# Fitting an antibody to a SpoVG family protein

The surface this antibody Fv covers is a stretch of β-strands, with adjoining loops and the end of a helix, on a bacterial SpoVG family protein. It displays a mix of aromatic, aliphatic and charged side chains.

Target sequence: MDWKVEIKKFYPFMLKMKNAILLGYADVVIDNLIEVRGIKLLKKDNGGVFILPPSVQTKEGTFSEVVKFVNLKLREKVRKTLSEYYKENYGNL

Starting antibody: VH: QVQLVQSGAEVKKPGSSVKVSCKASGYTFTTYAISWVRQAPGQGLEWIGGIILILNKLNYNAKFQGRVTITVDKSTTTAYMELSSLRSEDTAVYFCARSVAVLSPALLDVWGQGTTVTVSS VL: DIQMTQSPSSLSASVGDRVTITCKASQSIFPFLAWYQQKPGKAPKFLIYAADFLYSGVPDRFSGSGSGTDFTLTISSLQPEDFATYFCQQADSDSATFGQGTKLEIK

Folding the sequences together gives this model.
């Protein structure tokens, strides 16, 4: 199955966090069916790029994901799409 | 140490312009965004606009569009904000501030001391 | 343009109290919300971006939460130095709009 992942909007930050750099957030549309808003794009200190789904902090102070990418191939498609977009638009920074 | 030092207080007549300077030191000036924020007496904070220096990208609050100009001089590591057509409601303390995020005008971690601008006839 | 409305406009509390301050956006801005503290005559201090970035040196009694349009700053055990005005900020990549502020007074 080959999904169409389209970036609706990207919010660049480049914010140094404890163990990673928050490169930005993205809103994506998958197969023209579902819009997922606020996906984080991060870079590990060792250079690896990964995504985190949108989440909220509960009243107990823990984080709860509001979207989960249960299909690993879809998650990889989203990650790759965002990583390539970031590299093309901000990669020489 | 990271520091932003602003120009001194100004008293202006309605209809005139003011240009406030913000001298940065202690970091690589061109890396981080600079924003301008004002606070009228007894009032809240109001974002005026900012510049993403690494992209040379300006962002203005629509309320100030057409009256405000943000510029930088990279050789002196100084940012400027000029507000024209001044009115009494522009009386405020004007702050410059540095973003902790390279690509966002928000998340303002280092602030200048503020510049009081008084507009009176 | 997005409007940021804080509530309450002021509140009084005692040392040791758990304090909650609310910020509401006129349209969804999740997760793009930051919190600041300002003491009289001083420039503001950046506290928290969203719930997952606590700025260096900010005590862990400060926490943020929220989703969609509704966001909360919580101080779990109020200290004397927390007496201040608190501002929320729409903190996306293009704008930095502030709420009107909440004044926290200590009884």
């Amino acid at each position: 199955m080959d999904w169409k992942v389209e970036i609706k909007k990207f919010y660049p930050f480049m914010l140094k966090m404890k163990n990673a750099i928050l490169l930005g957030y993205a809103d994506v549309v998958i197969d023209n069916l579902i819009e997922v808003r606020g996906i984080k794009l991060l870079k590990k200190d060792n250079g690896g790029v990964f995504i985190l789904p949108p989440s909220v902090q509960t009243k107990e102070g823990t984080f709860s994901e509001v979207v989960k990418f249960v299909n690993l191939k879809l998650r990889e498609k989203v990650r790759k799409t965002l990583s390539e977009y970031y590299k093309e638009n901000y990669g020489n920074l | 140490q990271v520091q932003l030092v602003q120009s001194g207080a100004e008293v202006k007549k309605p209809g005139s312009s003011v240009k406030v300077s913000c001298k940065a030191s202690g970091y690589t000036f061109t890396t981080y965004a600079i924003s301008w924020v004002r606070q009228a007496p007894g009032q809240g904070l109001e974002w005026i606009g900012g510049i993403i220096l690494i992209l040379n990208k300006l962002n203005y609050n629509a309320k100030f569009q057409g009256r405000v100009t943000i510029t930088v001089d990279k050789s002196t590591t100084t940012a400027y904000m000029e507000l024209s057509s001044l009115r009494s409601e522009d009386t405020a303390v004007y702050f410059c501030a540095r973003s902790v995020a390279v690509l966002s005008p928000a998340l303002l971690d280092v602030w200048g001391q503020g510049t009081t601008v008084t507009v009176s006839s | 343009d997005i409007q940021m409305t804080q509530s309450p406009s002021s509140l009084s509390a005692s040392v040791g109290d758990r304090v909650t301050i609310t910020c509401k956006a006129s349209q969804s801005i999740f997760p793009f919300l930051a919190w600041y503290q300002q003491k009289p005559g001083k420039a503001p201090k950046f506290l928290i971006y969203a719930a997952d970035f606590l700025y260096s040196g900010v005590p862990d009694r400060f926490s943020g939460s929220g989703s969609g349009t509704d966001f909360t700053l919580t101080i779990s055990s109020l200290q004397p130095e927390d007496f201040a005005t608190y501002f929320c900020q729409q903190a996306d990549s293009d704008s930095a709009t502030f709420g009107q502020g909440t004044k926290l007074e200590i009884k």

All structures and changes in binding here come from computational prediction, with nothing measured in the lab. HC and LC mark the antibody's heavy and light chains, and residues without a prefix belong to the target. Numbering runs sequentially along each chain rather than following an antibody scheme. Each mutant is made from, and compared with, the best design so far, called the incumbent.

## The strand edge and its surroundings

Q: What happens when HC I54Y in CDR-H2, HC L103V in CDR-H3 and LC F53R in CDR-L2 come together?

A: The combination is predicted to be very harmful. HC Leu103 touches Pro12, Phe13, Met14, Tyr90 and Leu93, whereas the shorter valine keeps only Pro12. The pose shifts, and HC residues 102 and 103 lose their backbone hydrogen bonds to the target. HC Tyr54 adds a bond to the Asn89 backbone, while LC Arg53 leaves Leu15 and Met17 and lands near the similarly charged Lys40. No single swap can be blamed.

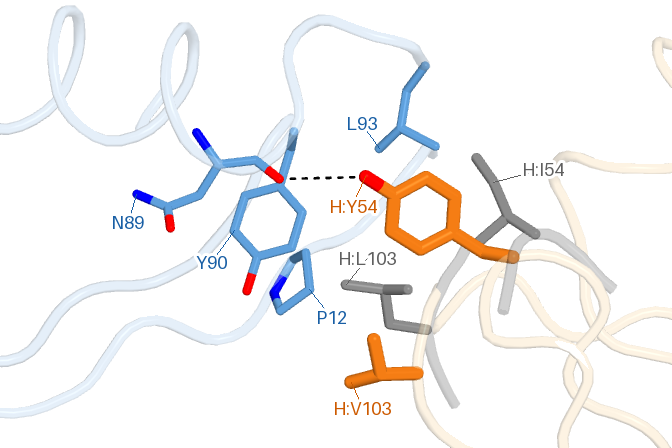
HC L103V and HC I54Y near Pro12, Asn89, Tyr90 and Leu93, with the old binder laid onto the new pose, old side chains gray, new ones orange and target residues blue. Only one of the repeated predictions is pictured each time, with dashes for its possible hydrogen bonds; only those that persist from model to model count as bonds in the text.

Q: How does LC D92L in CDR-L3 fare alone?

A: It is predicted to be very harmful in this background. The aspartate rests against Tyr11, and the mutant cannot be placed reliably on the target. Leucine would seem to suit an aromatic neighbour, so the contacts do not explain this.

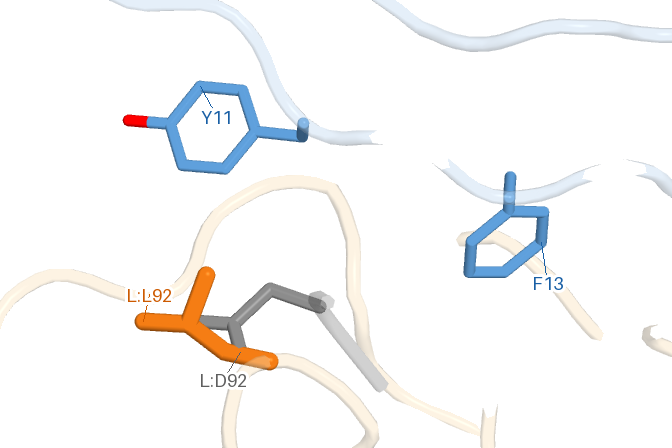
LC D92L beside Tyr11 and Phe13.

Q: What about HC L103F and HC L107I in CDR-H3, with LC S93A in CDR-L3?

A: This mutant is also predicted to be very harmful, and its position is uncertain. Both original leucines touch Phe13, and the serine meets Tyr11 and Pro12. Reshaping them together may spoil a close fit.

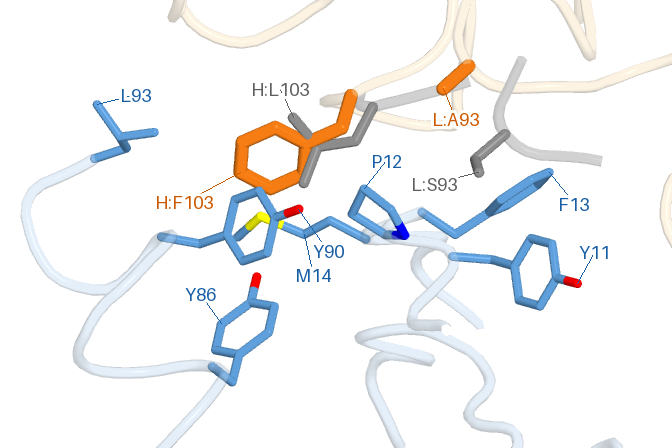
HC L103F and LC S93A with Tyr11, Pro12, Phe13, Met14 and Tyr90.

Q: What does LC D52F do in CDR-L2?

A: The predicted effect is severely harmful. The aspartate forms a salt bridge with Lys40 and touches Phe63. Phenylalanine cannot pair with that charge, which may be why no dependable complex emerges.

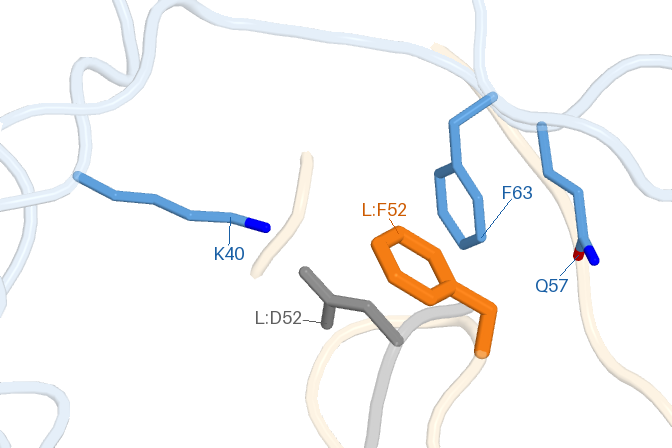
LC D52F laid onto the earlier pose, near Lys40, Gln57 and Phe63.

Q: And HC V100E in CDR-H3?

A: It too is predicted to be very harmful, so the starting design remains the incumbent. Valine lies against Leu15, while the mutant has no trustworthy placement. A carboxylate probably pays too much to shed water beside that nonpolar side chain.

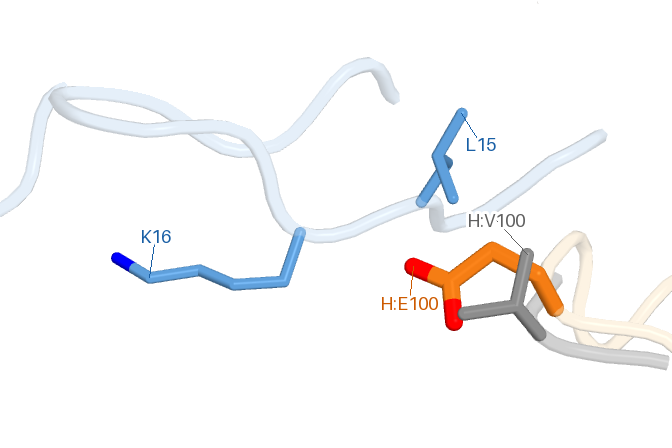
HC V100E laid onto the earlier pose, beside Leu15 and Lys16.

## CDR-L1 and the CDR3 loops

Q: What follows from LC P31G in CDR-L1?

A: The swap is predicted to be helpful, and this mutant becomes the incumbent. Proline sits against Tyr25, which glycine only grazes, but the neighbours rearrange. LC Phe30 moves from Val56 to Arg37 and Gly38, and LC Phe32 trades Tyr11 and Tyr25 for Leu15. A freer backbone plausibly lets the loop settle better.

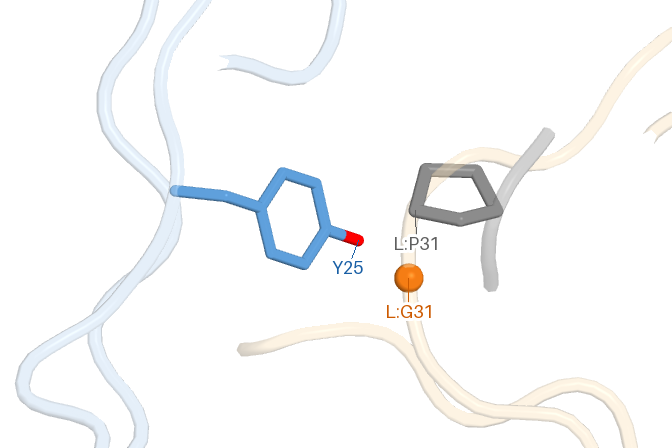
LC P31G next to Tyr25.

Q: One position earlier, what does LC F30Y change?

A: It is predicted to be harmless but no improvement, and is not kept. Tyrosine retains Arg37 and Gly38, adds Tyr25 and hydrogen-bonds to Asp27. Meanwhile LC Phe32 gives up Leu15 for Tyr25, so gains and losses may cancel.

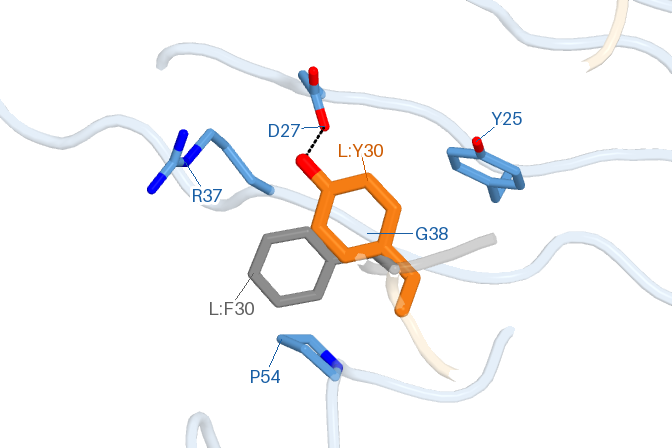
LC F30Y among Tyr25, Asp27, Arg37 and Gly38.

Q: How do HC V102F, HC L103Y and LC S93M fare together?

A: They are predicted to be very harmful, leaving no credible binding arrangement. In the incumbent, HC Val102 and HC Leu103 pair their backbone with the Phe13–Met14 segment, and LC Ser93 touches Tyr11 and Pro12. Larger side chains may collectively crowd that edge.

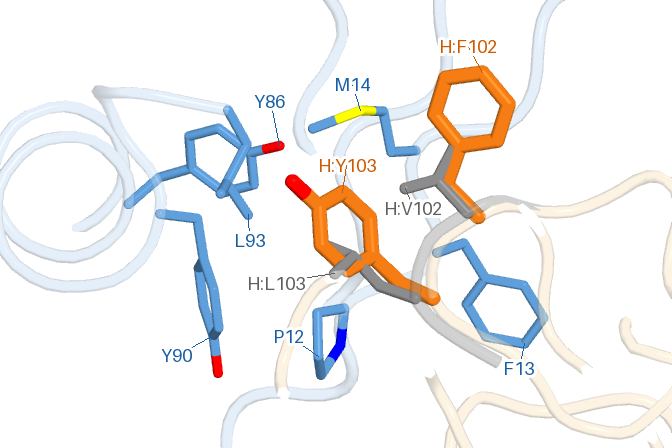
HC L103Y and HC V102F laid onto the earlier pose, near Pro12, Phe13, Met14 and Tyr90.

Q: What if HC V102F comes instead with HC V100Y and LC D92V?

A: Again the prediction is very harmful. HC Tyr100 still meets Leu15, HC Phe102 preserves the backbone bonds, and LC Val92, like the aspartate, only brushes Tyr11 and Phe13. LC Ser93 loses Tyr11 and Pro12, and LC Phe32 exchanges Leu15 for Tyr25. These modest shifts do not explain so large a drop.

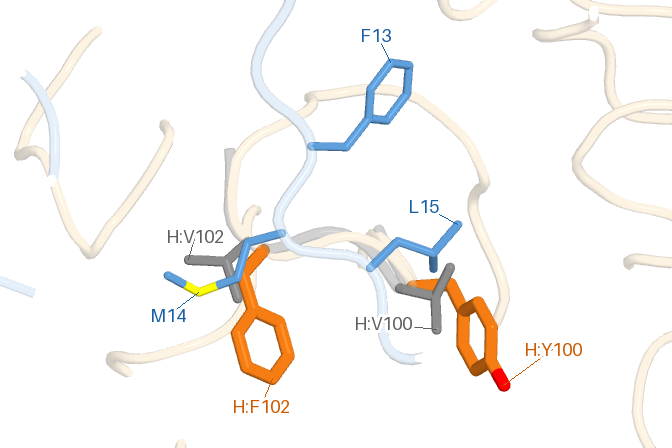
HC V102F and HC V100Y along Phe13, Met14 and Leu15.

Q: Back in CDR-L1, what comes of LC F32M?

A: Methionine is predicted to be helpful and joins LC Gly31 in the incumbent. The phenylalanine contacts Phe13, Leu15, Met17 and Leu22, and its replacement contacts Phe13, Leu15 and Tyr25. Elsewhere, HC Leu103 gains Tyr86 and LC Phe30 gains Tyr11. A flexible nonpolar chain may follow this surface better than a rigid ring.

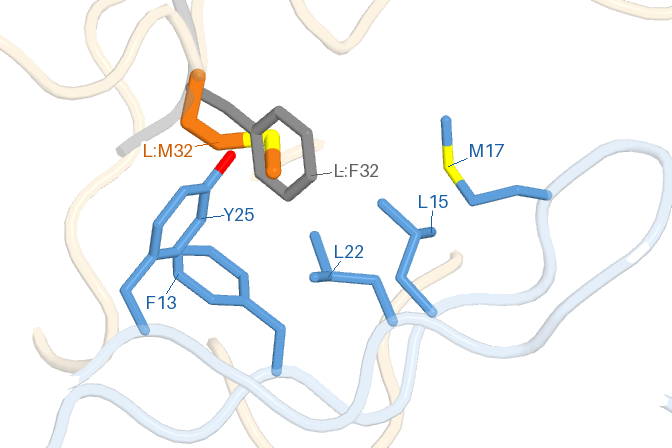
LC F32M with Phe13, Leu15, Met17, Leu22 and Tyr25.

## The rim and the nonpolar patch

Q: What is the effect of HC I54L in CDR-H2?

A: The swap is predicted to be neutral, and the incumbent stays. Isoleucine leans on Leu93, which leucine hardly reaches, suggesting that this contact with the target's last residue contributes little.

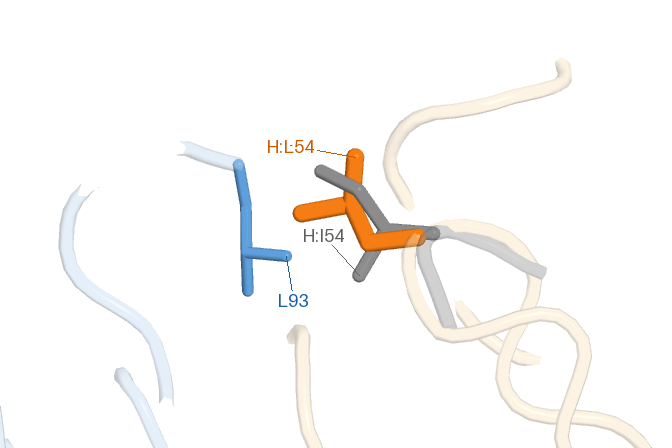
HC I54L beside Leu93.

Q: How does the design respond to HC V100G?

A: Glycine here is predicted to be very harmful, and the antibody's placement becomes unreliable. The swap removes the side chain that covers Leu15 and may also loosen CDR-H3 near its backbone pairing.

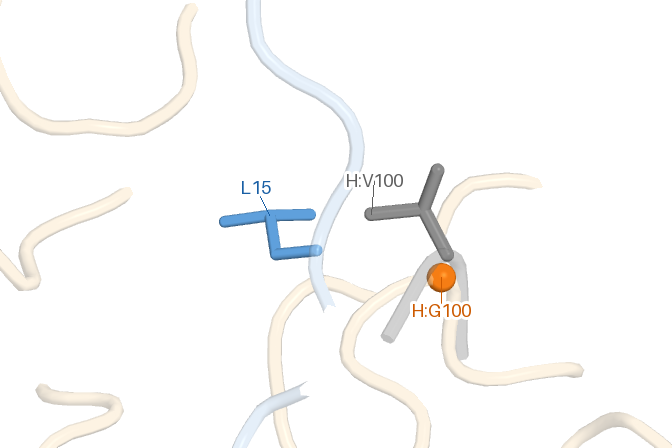
HC V100G laid onto the earlier pose, next to Leu15.

Q: Where does LC F30V lead?

A: To a change predicted to be harmless, though without benefit, so it is set aside. Valine keeps touching Tyr25 and Gly38 but lacks phenylalanine's Tyr11 contact and backbone hydrogen bond to Tyr25. HC Leu107 also parts from Leu15. A ring at LC position 30 appears dispensable.

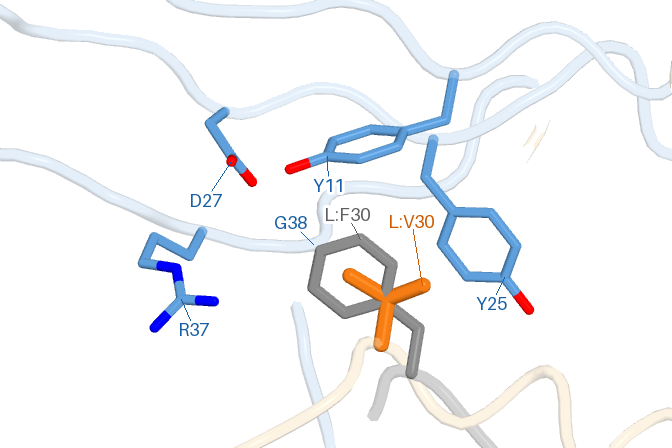
LC F30V near Tyr11, Tyr25, Asp27, Arg37 and Gly38.

Q: What about the framework swap LC Y49K?

A: Lysine is predicted to be strongly harmful. Tyrosine covers Leu15 and Met17, whereas lysine scarcely reaches Leu15, and HC Leu103 loses Tyr86. This greasy patch probably suits a broad ring better than a charged chain.

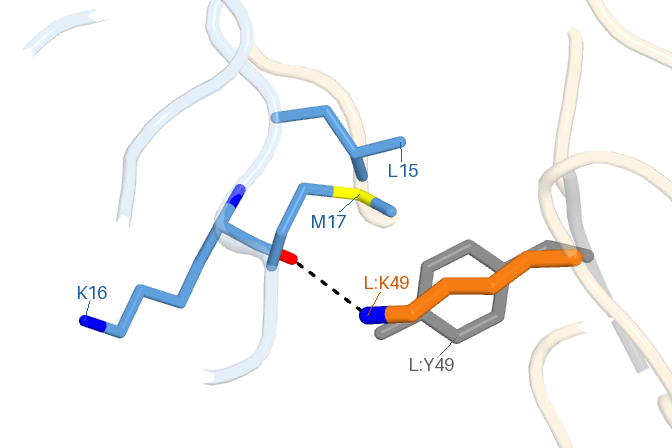
LC Y49K facing Leu15, Lys16 and Met17.

## The aromatic face of the strands

Q: What results from combining HC V100L, LC F30Y and LC D92L?

A: The trio is predicted to be helpful, and all three swaps enter the incumbent. HC Leu100 maintains the Leu15 contact. LC Tyr30 adds Arg37 and a hydrogen bond to Asp27. LC Leu92 nestles against Tyr11 and Phe13, which aspartate only skimmed, although LC Ser93 lets go of Tyr11 and Pro12.

Credit cannot be divided. On earlier incumbents, LC D92L alone is predicted to be very harmful and LC F30Y neutral, so a swap's value seems to depend on its surroundings, perhaps here the remodelled CDR-L1.

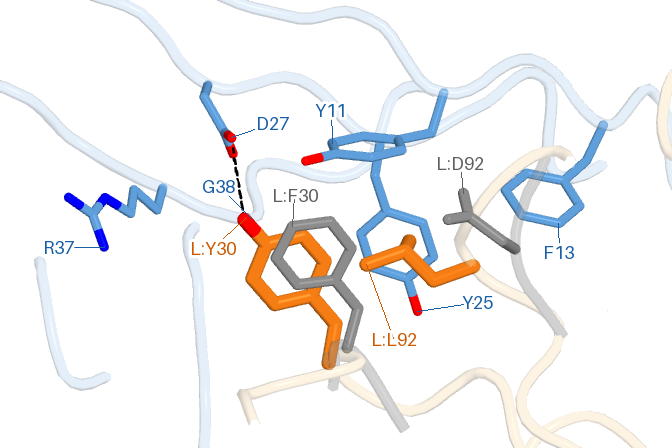
LC F30Y and LC D92L with Tyr11, Phe13, Tyr25, Asp27 and Arg37.

Q: What does HC L107F do in CDR-H3?

A: It is predicted to be harmless, with no real gain, and is not adopted. The ring keeps leucine's Leu15 contact and also reaches Phe13, but HC Ala101 loses Phe13, possibly an even trade.

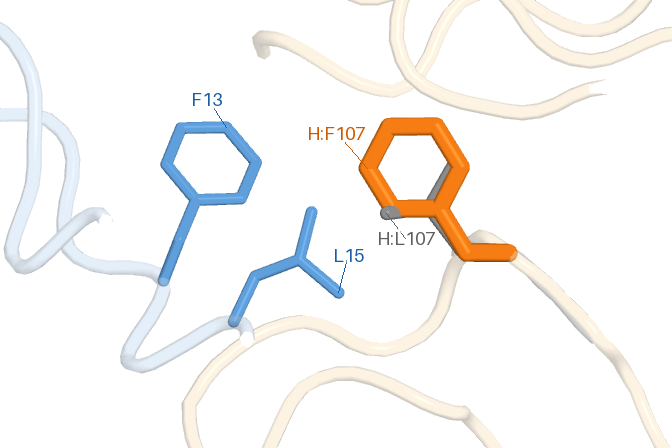
HC L107F against Phe13 and Leu15.

## The whole interface

The best design carries HC V100L together with LC F30Y, P31G, F32M and D92L. It is predicted to bind far better than the start, and its interface is modelled with confidence.

Final antibody: VH: QVQLVQSGAEVKKPGSSVKVSCKASGYTFTTYAISWVRQAPGQGLEWIGGIILILNKLNYNAKFQGRVTITVDKSTTTAYMELSSLRSEDTAVYFCARSLAVLSPALLDVWGQGTTVTVSS VL: DIQMTQSPSSLSASVGDRVTITCKASQSIYGMLAWYQQKPGKAPKFLIYAADFLYSGVPDRFSGSGSGTDFTLTISSLQPEDFATYFCQQALSDSATFGQGTKLEIK

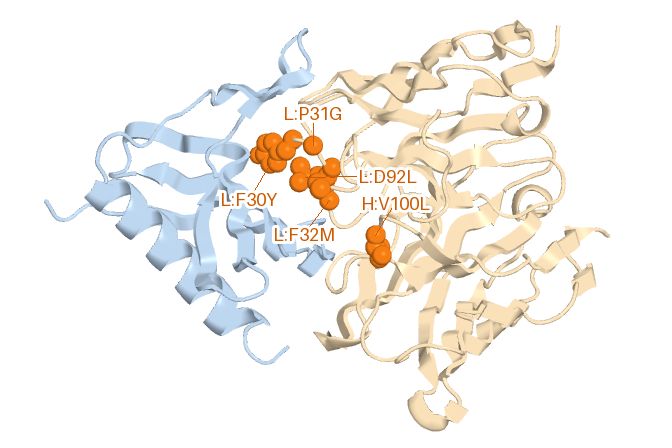
The final complex, with the target pale blue, the antibody pale orange and side chains that differ from the start as orange spheres.

The predictions favor a CDR-H3 that pairs its backbone with Phe13 and Met14 through HC Val102 and HC Leu103, with the leucine reaching across to Tyr86, Tyr90 and Leu93. Every mutant altering either position fares much worse, although each carries other swaps too.

Around Leu15, they favor nonpolar cover: valine or leucine at HC 100, tyrosine at LC 49, and leucine or phenylalanine at HC 107. In CDR-L1, they favor flexibility, with glycine at LC 31 and methionine at LC 32. LC 30 accepts phenylalanine, valine or tyrosine, the last adding a bond to Asp27. Leucine at LC 92 can cover Tyr11 and Phe13, but is supported only alongside the other retained swaps.

The predictions disfavor charge beside Leu15, glycine at HC 100, phenylalanine in place of LC Asp52, and enlarging several residues at once along the paired backbone.